The target is a lysozyme inhibitor of the LprI family from Enterobacteriaceae, possibly a single domain of the full protein. Its site is a largely helical surface, edged by loops, that mixes acidic and aliphatic side chains. All structures and binding effects described here are computed rather than measured.

Target sequence: MKKATGLLFTAFISLYSIDSMAKTAKIDDSKDVSECIKKFKNENIECLDDVLHNSEEQLNNAYLSKLTKIKKTSPDEWWMGDEQQKKEVIDSFIANQKKWIEYRDSYCGVALWSYQNSDHLGEAQTSCEINMNKRRLEEIDLIQIPSETESETP

Starting design, an 85-residue minibinder: QTLLEQATARLLEAGKLLTSKDGQFRVRYLALRKMARYLEEPESSPELDDQAEDPEGQSPAAIEEFARQVDAFLADFAEYRRRQQ

Each round makes substitutions in the current lead, the best binder so far, which is initially the starting design.

In round 1, Q24→L leaves the predicted association about the same as the current lead's. In the binder's second helix, glutamine hydrogen-bonds to the backbone of target Q116 and rests against target L121. Leucine keeps only the L121 contact, suggesting that the hydrogen bond is dispensable. Q24 stays.

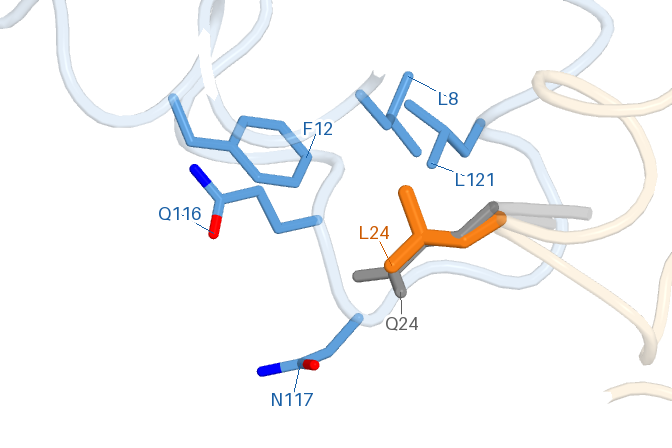
Q24→L near target Q116 and L121, with the old side chain gray, the new one orange and target residues blue. Each close-up shows one of several predicted models, with close polar atoms joined by dashes; the discussion ignores those that don't recur across predictions.

What D50→P does to modelled binding in round 2 is leave it essentially as is. The aspartate, in a binder loop, has no consistent partner, whereas proline lies against target L64. This nonpolar contact brings no evident benefit, and the lead is unchanged.

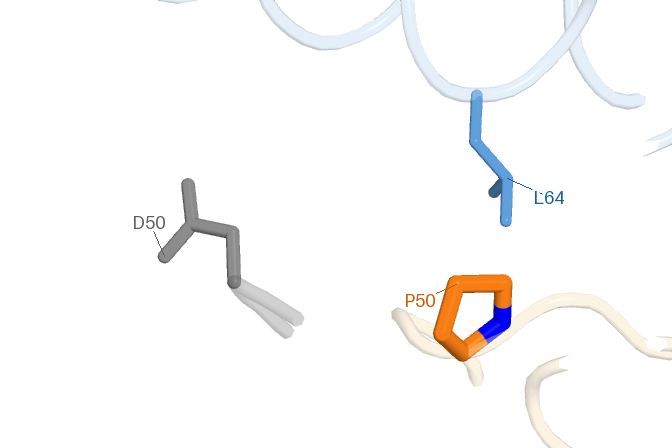
D50→P beside target L64, with the old binder superposed on the new pose.

For R26→Q in round 3, the computed verdict is favorable. In the second helix, arginine hydrogen-bonds to target N44, lies against I45 and forms a salt bridge with E123. Glutamine gives up the salt bridge, keeps the other contacts and adds target G122, while binder T19 settles against target N42. The smaller, neutral side chain probably fits this spot more closely. The variant becomes the current lead.

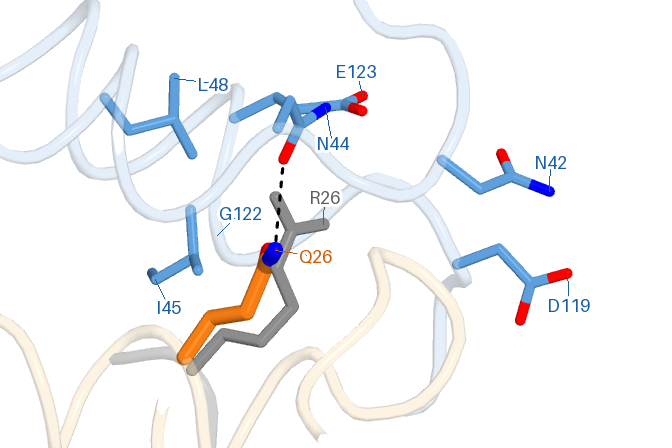
R26→Q among target N44, I45, G122 and E123.

In round 4, the combination of L18→G, S20→M, V27→A and Y29→H is expected to weaken binding greatly. Glycine loses leucine's contact with target I45, and methionine loses serine's hydrogen bonds to target N42, including the pairing of their backbones. Alanine keeps target L121 but not Q125, while histidine still meets I45. Loosening of the loop before the second helix is a plausible cause, although no substitution is isolated. None is retained.

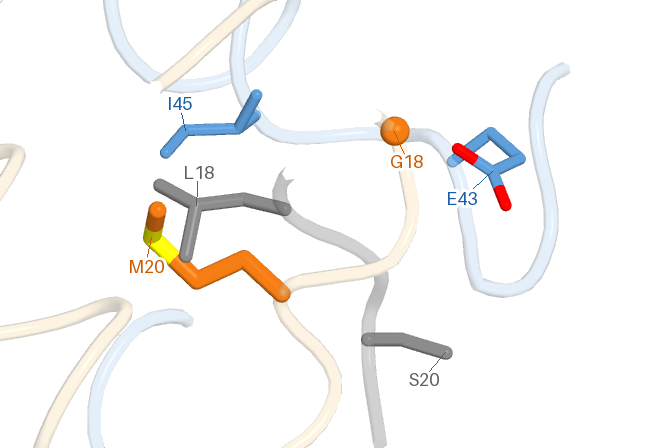
S20→M and L18→G near target E43 and I45, with the old binder superposed on the new pose.

Round 5 returns to D50→P, now alongside binder Q26, and predicted binding hardly changes. Where aspartate has no lasting contact, proline only grazes target Y63 and I101. Its partners differ from those in round 2, which suggests a loosely positioned loop. The lead stands.

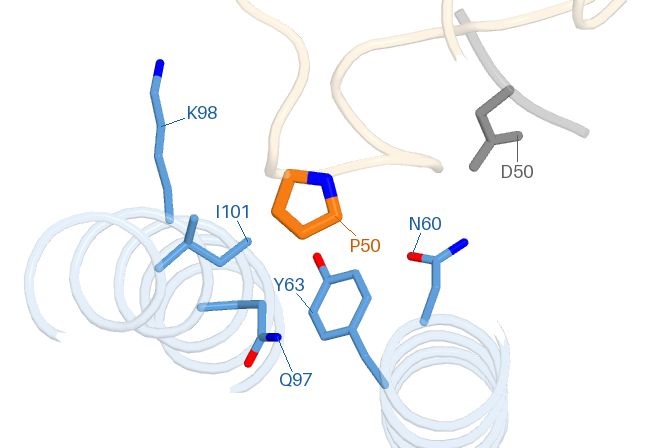
D50→P near target Y63 and I101, with the old binder superposed on the new pose.

Relative to the current lead, L18→V, K34→G, E47→M and L48→G in round 6 do not appreciably alter the modelled association. Valine retains little of the contact with target I45. Removing binder K34 sacrifices packing against target L52 and E56 and a salt bridge with E129, but also removes a positive charge near target R104. Methionine trades a faint contact with target K71 for packing against K98 and I101, and binder position 48 loses a marginal contact with target L64. Gains and losses may cancel, and the set is not kept.

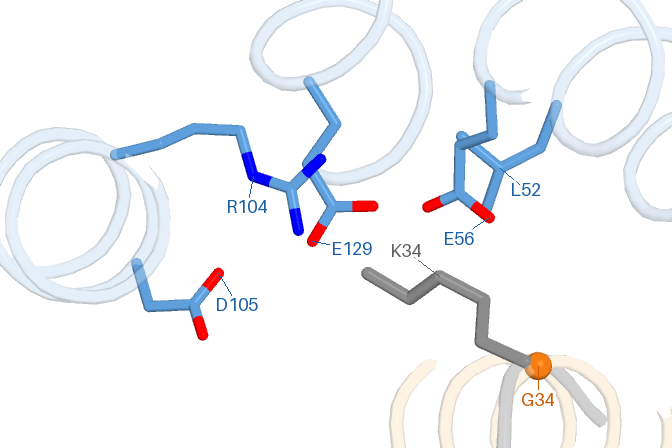
K34→G among target L52, E56, R104 and E129.

What Q6→E, E47→L, Q58→A and S59→L do in round 7 is leave predicted binding much as it was. Binder positions 6, 58 and 59 have no regular target partner before or after. Leucine at 47 reaches target I101, and binder Y38 gains a hydrogen bond to target E56, but the variant does not displace the lead.

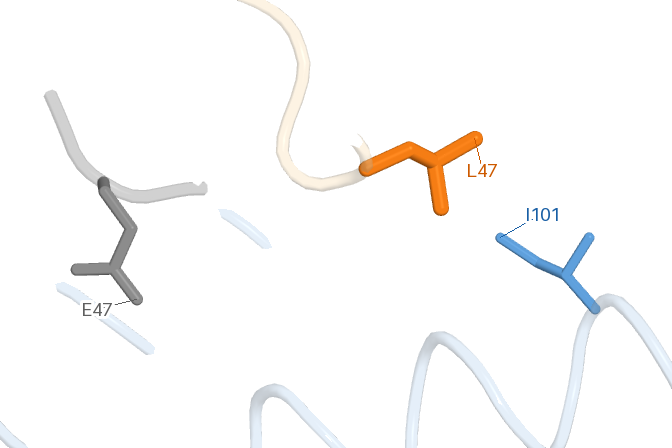
E47→L beside target I101, with the old binder superposed on the new pose.

For L18→G, L30→I, R37→P and D50→Y in round 8, the computed verdict is strongly unfavorable. The variant cannot be placed reliably on the target, so its contacts are unknown. In the lead, binder L18 and L30 both cover target I45, and binder R37 engages target D49 and H53. Proline may distort the second helix and glycine removes a nonpolar side chain, but their effects cannot be separated from the others. The set is dropped.

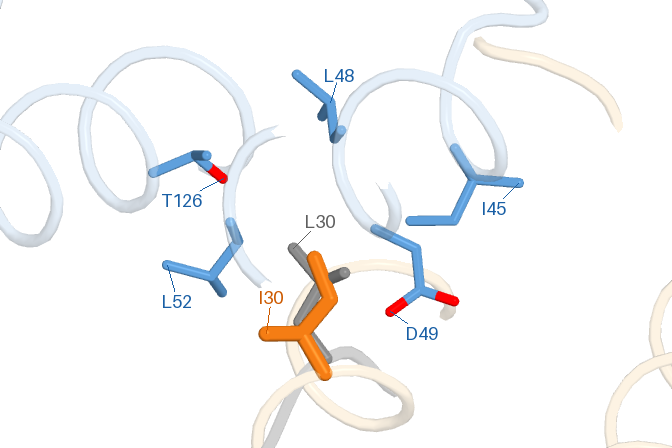
L30→I near target I45, L48 and D49, with the variant superposed on the earlier design's pose.

Round 9 turns to E13→A, K21→G, E47→F and D50→F, which together make little difference to predicted binding. Glycine retains only a trace of lysine's contact with target D119. Phenylalanine at 47 merely brushes target E56, and binder positions 13 and 50 remain unengaged. The aromatic rings apparently find nowhere to settle, and the lead is unchanged.

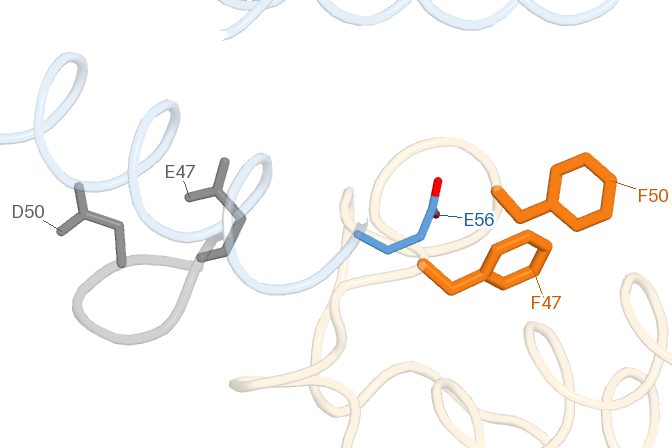
E47→F and D50→F with target E56, the old binder superposed on the new pose.

In round 10, Q1→M, S44→R, D50→P and P60→Q are together expected to improve binding. None of the original residues has a stable target contact, and binder positions 1 and 60 still lack one. Arginine at loop position 44 forms a salt bridge with target E57, a backbone hydrogen bond with N60 and a hydrogen bond to N61, and lies along L64. Binder P50 meets target I94, and binder Y38 meets target N60. Arginine is a likely contributor, since D50→P alone is neutral, but this round does not isolate it. All four substitutions enter the current lead.

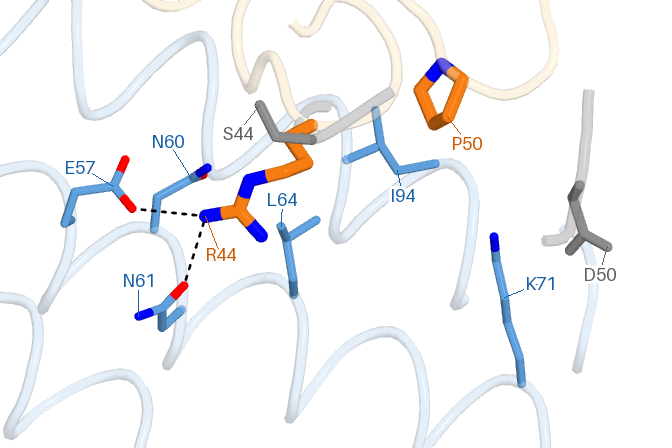
S44→R and D50→P with target E57, N60, N61, L64 and I94.

Relative to this new lead, R37→Q in round 11 leaves the predicted association about level. Arginine's salt bridge with target D49 gives way to hydrogen bonds with target H53 and E57, while packing against H53 persists. The new polar contacts seem to compensate for the old. R37 stays.

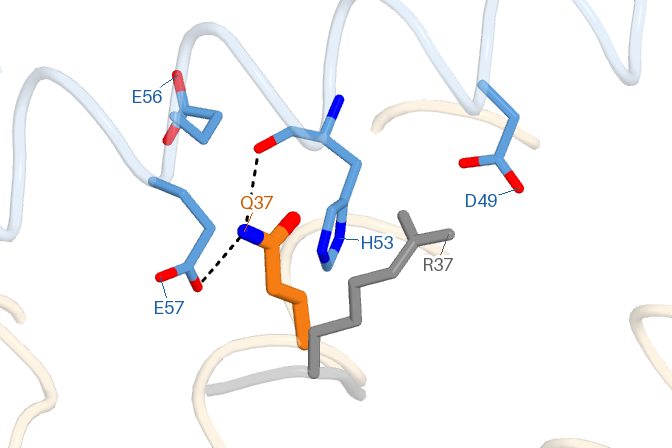
R37→Q among target D49, H53 and E57.

What E47→D does to modelled binding in round 12 is leave it practically unchanged. Glutamate rests against target I101, whereas the shorter aspartate only skims K98 and I101. This loop contact appears to contribute little, and E47 is retained.

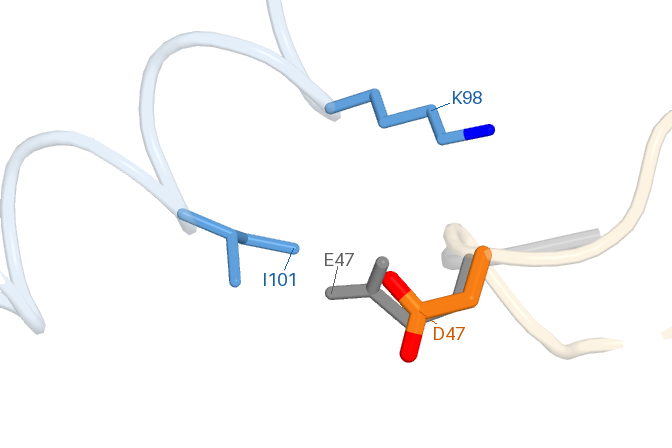
E47→D near target K98 and I101.

For R44→V in round 13, the computed verdict is unfavorable. Valine preserves the backbone hydrogen bond with target N60 and the packing against L64, but cannot reproduce arginine's bonds to E57 and N61. Binder Y38, E47 and P50 also lose their packing against the target. Arginine's charged tip thus appears to help hold the surrounding segment in place, and R44 stays.

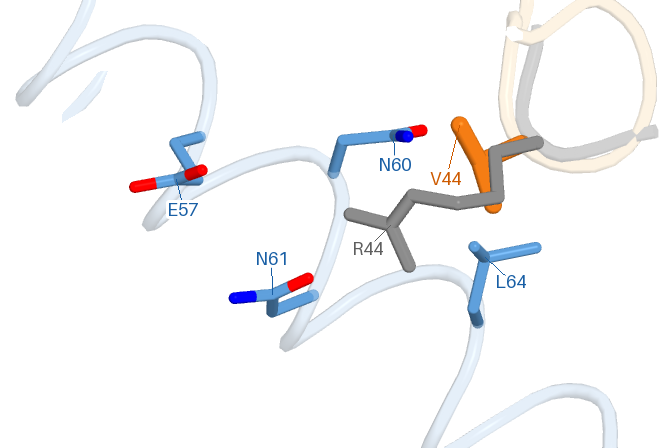
R44→V among target E57, N60, N61 and L64.

In round 14, S20→R, K21→N, V27→S and L30→H are expected to weaken binding severely. Arginine keeps the backbone pairing with target N42 and adds a salt bridge with E123, but asparagine scarcely reaches target D119. Serine loses most of valine's contact with target L121 and Q125, and histidine sets a polar ring against target I45 and L48. Binder R44 also loses its salt bridge with target E57. Poorer hydrophobic packing may explain the decline, though no single substitution can be blamed. The set is discarded.

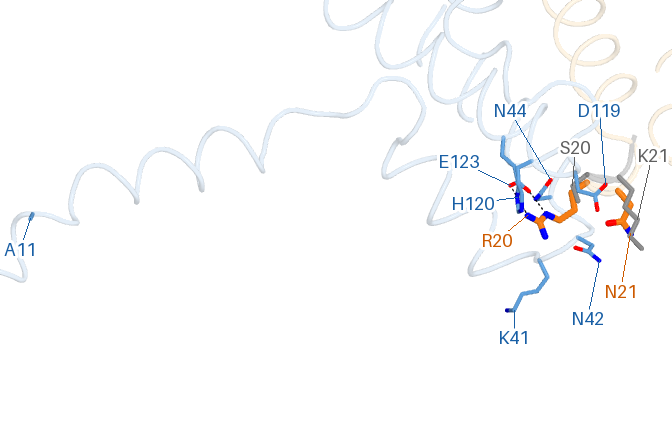
S20→R and K21→N near target N42, D119, H120 and E123.

Round 15 concerns S20→T, which has little effect on predicted binding. Threonine keeps the backbone pairing and packing with target N42, although serine's additional hydrogen bond is lost, as is binder T19's contact with N42. The backbone interaction may matter more here than the exact placement of the hydroxyl. The lead keeps S20.

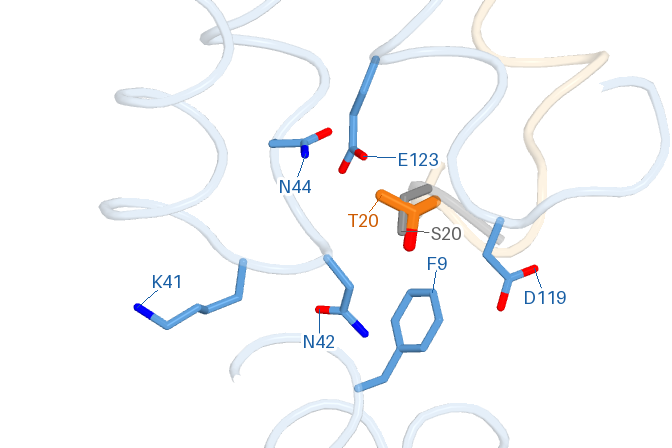
S20→T near target N42, D119 and E123.

Relative to the current lead, R44→Q in round 16 weakens the modelled association. Glutamine retains only the backbone hydrogen bond with target N60, losing E57, N61 and L64, and binder P50 leaves target I94. Taken with the valine result, this suggests that the position benefits from arginine's combined reach and charge. R44 stays.

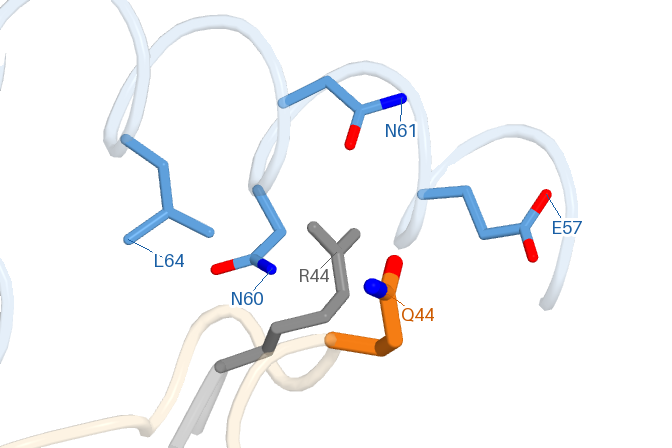
R44→Q among target E57, N60, N61 and L64.

What T19→Q, R33→N, K34→H and Y38→H do to predicted binding in round 17 is weaken it. Glutamine makes only glancing contact with target N42, and asparagine still meets target D49 but without a salt bridge. Histidine at 34 hydrogen-bonds to target E56 but loses L52 and E129, while histidine at 38 loses tyrosine's contacts with target E56 and N60. Removing positive charge opposite an acidic surface is a reasonable, if unisolated, explanation. The set is not kept.

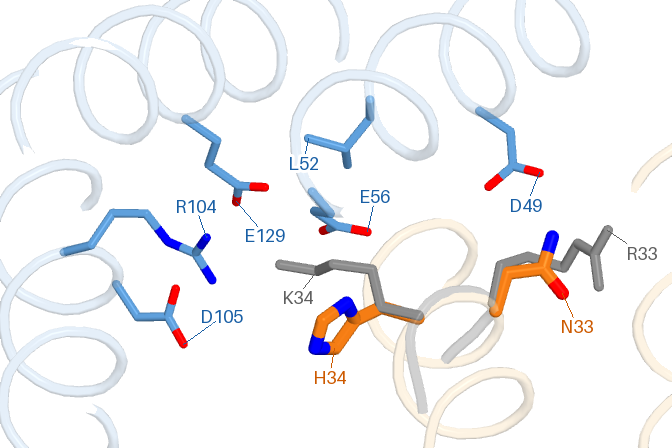
K34→H and R33→N near target D49, L52, E56 and E129.

The best design overall is the round 10 variant, which carries Q1→M, R26→Q, S44→R, D50→P and P60→Q. Its predicted binding is far better than that of the starting design, and its interface is modelled with confidence.

Final sequence: MTLLEQATARLLEAGKLLTSKDGQFQVRYLALRKMARYLEEPERSPELDPQAEDPEGQSQAAIEEFARQVDAFLADFAEYRRRQQ

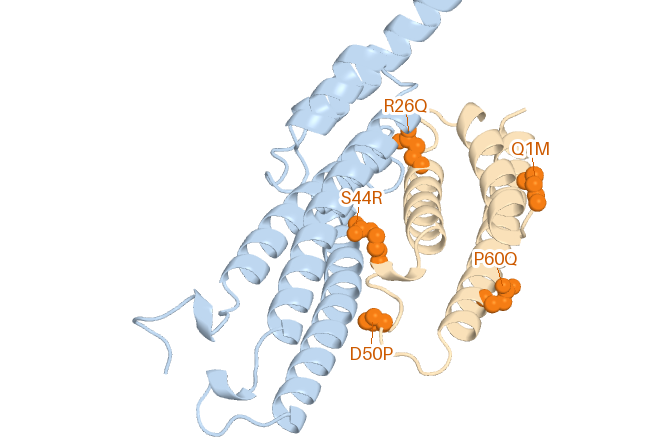
The final complex, with the target pale blue, the binder pale orange and side chains that differ from the start as orange spheres.

The predictions favor a binder that lays one helix along this target and secures a loop at either end. Binder L18, Y29 and L30 cover target I45, and binder V27 meets target L121, so hydrophobic side chains appear to suit these positions. Beside them, glutamine is preferred to arginine at binder position 26, and either serine or threonine at 20 supports backbone pairing with target N42. Basic binder residues R33 and K34 complement target D49 and E129, although K34 can be lost in one combination, and binder position 37 accepts arginine or glutamine. At binder position 44, arginine facing target E57 and N61 is favored over valine and glutamine, whereas binder positions 24, 47 and 50 are tolerant. On the less direct evidence of combined substitutions, the predictions argue against glycine at binder position 18, polar residues at 27 and 30, proline within the contact helix, and removing the charges at 33 and 34 together.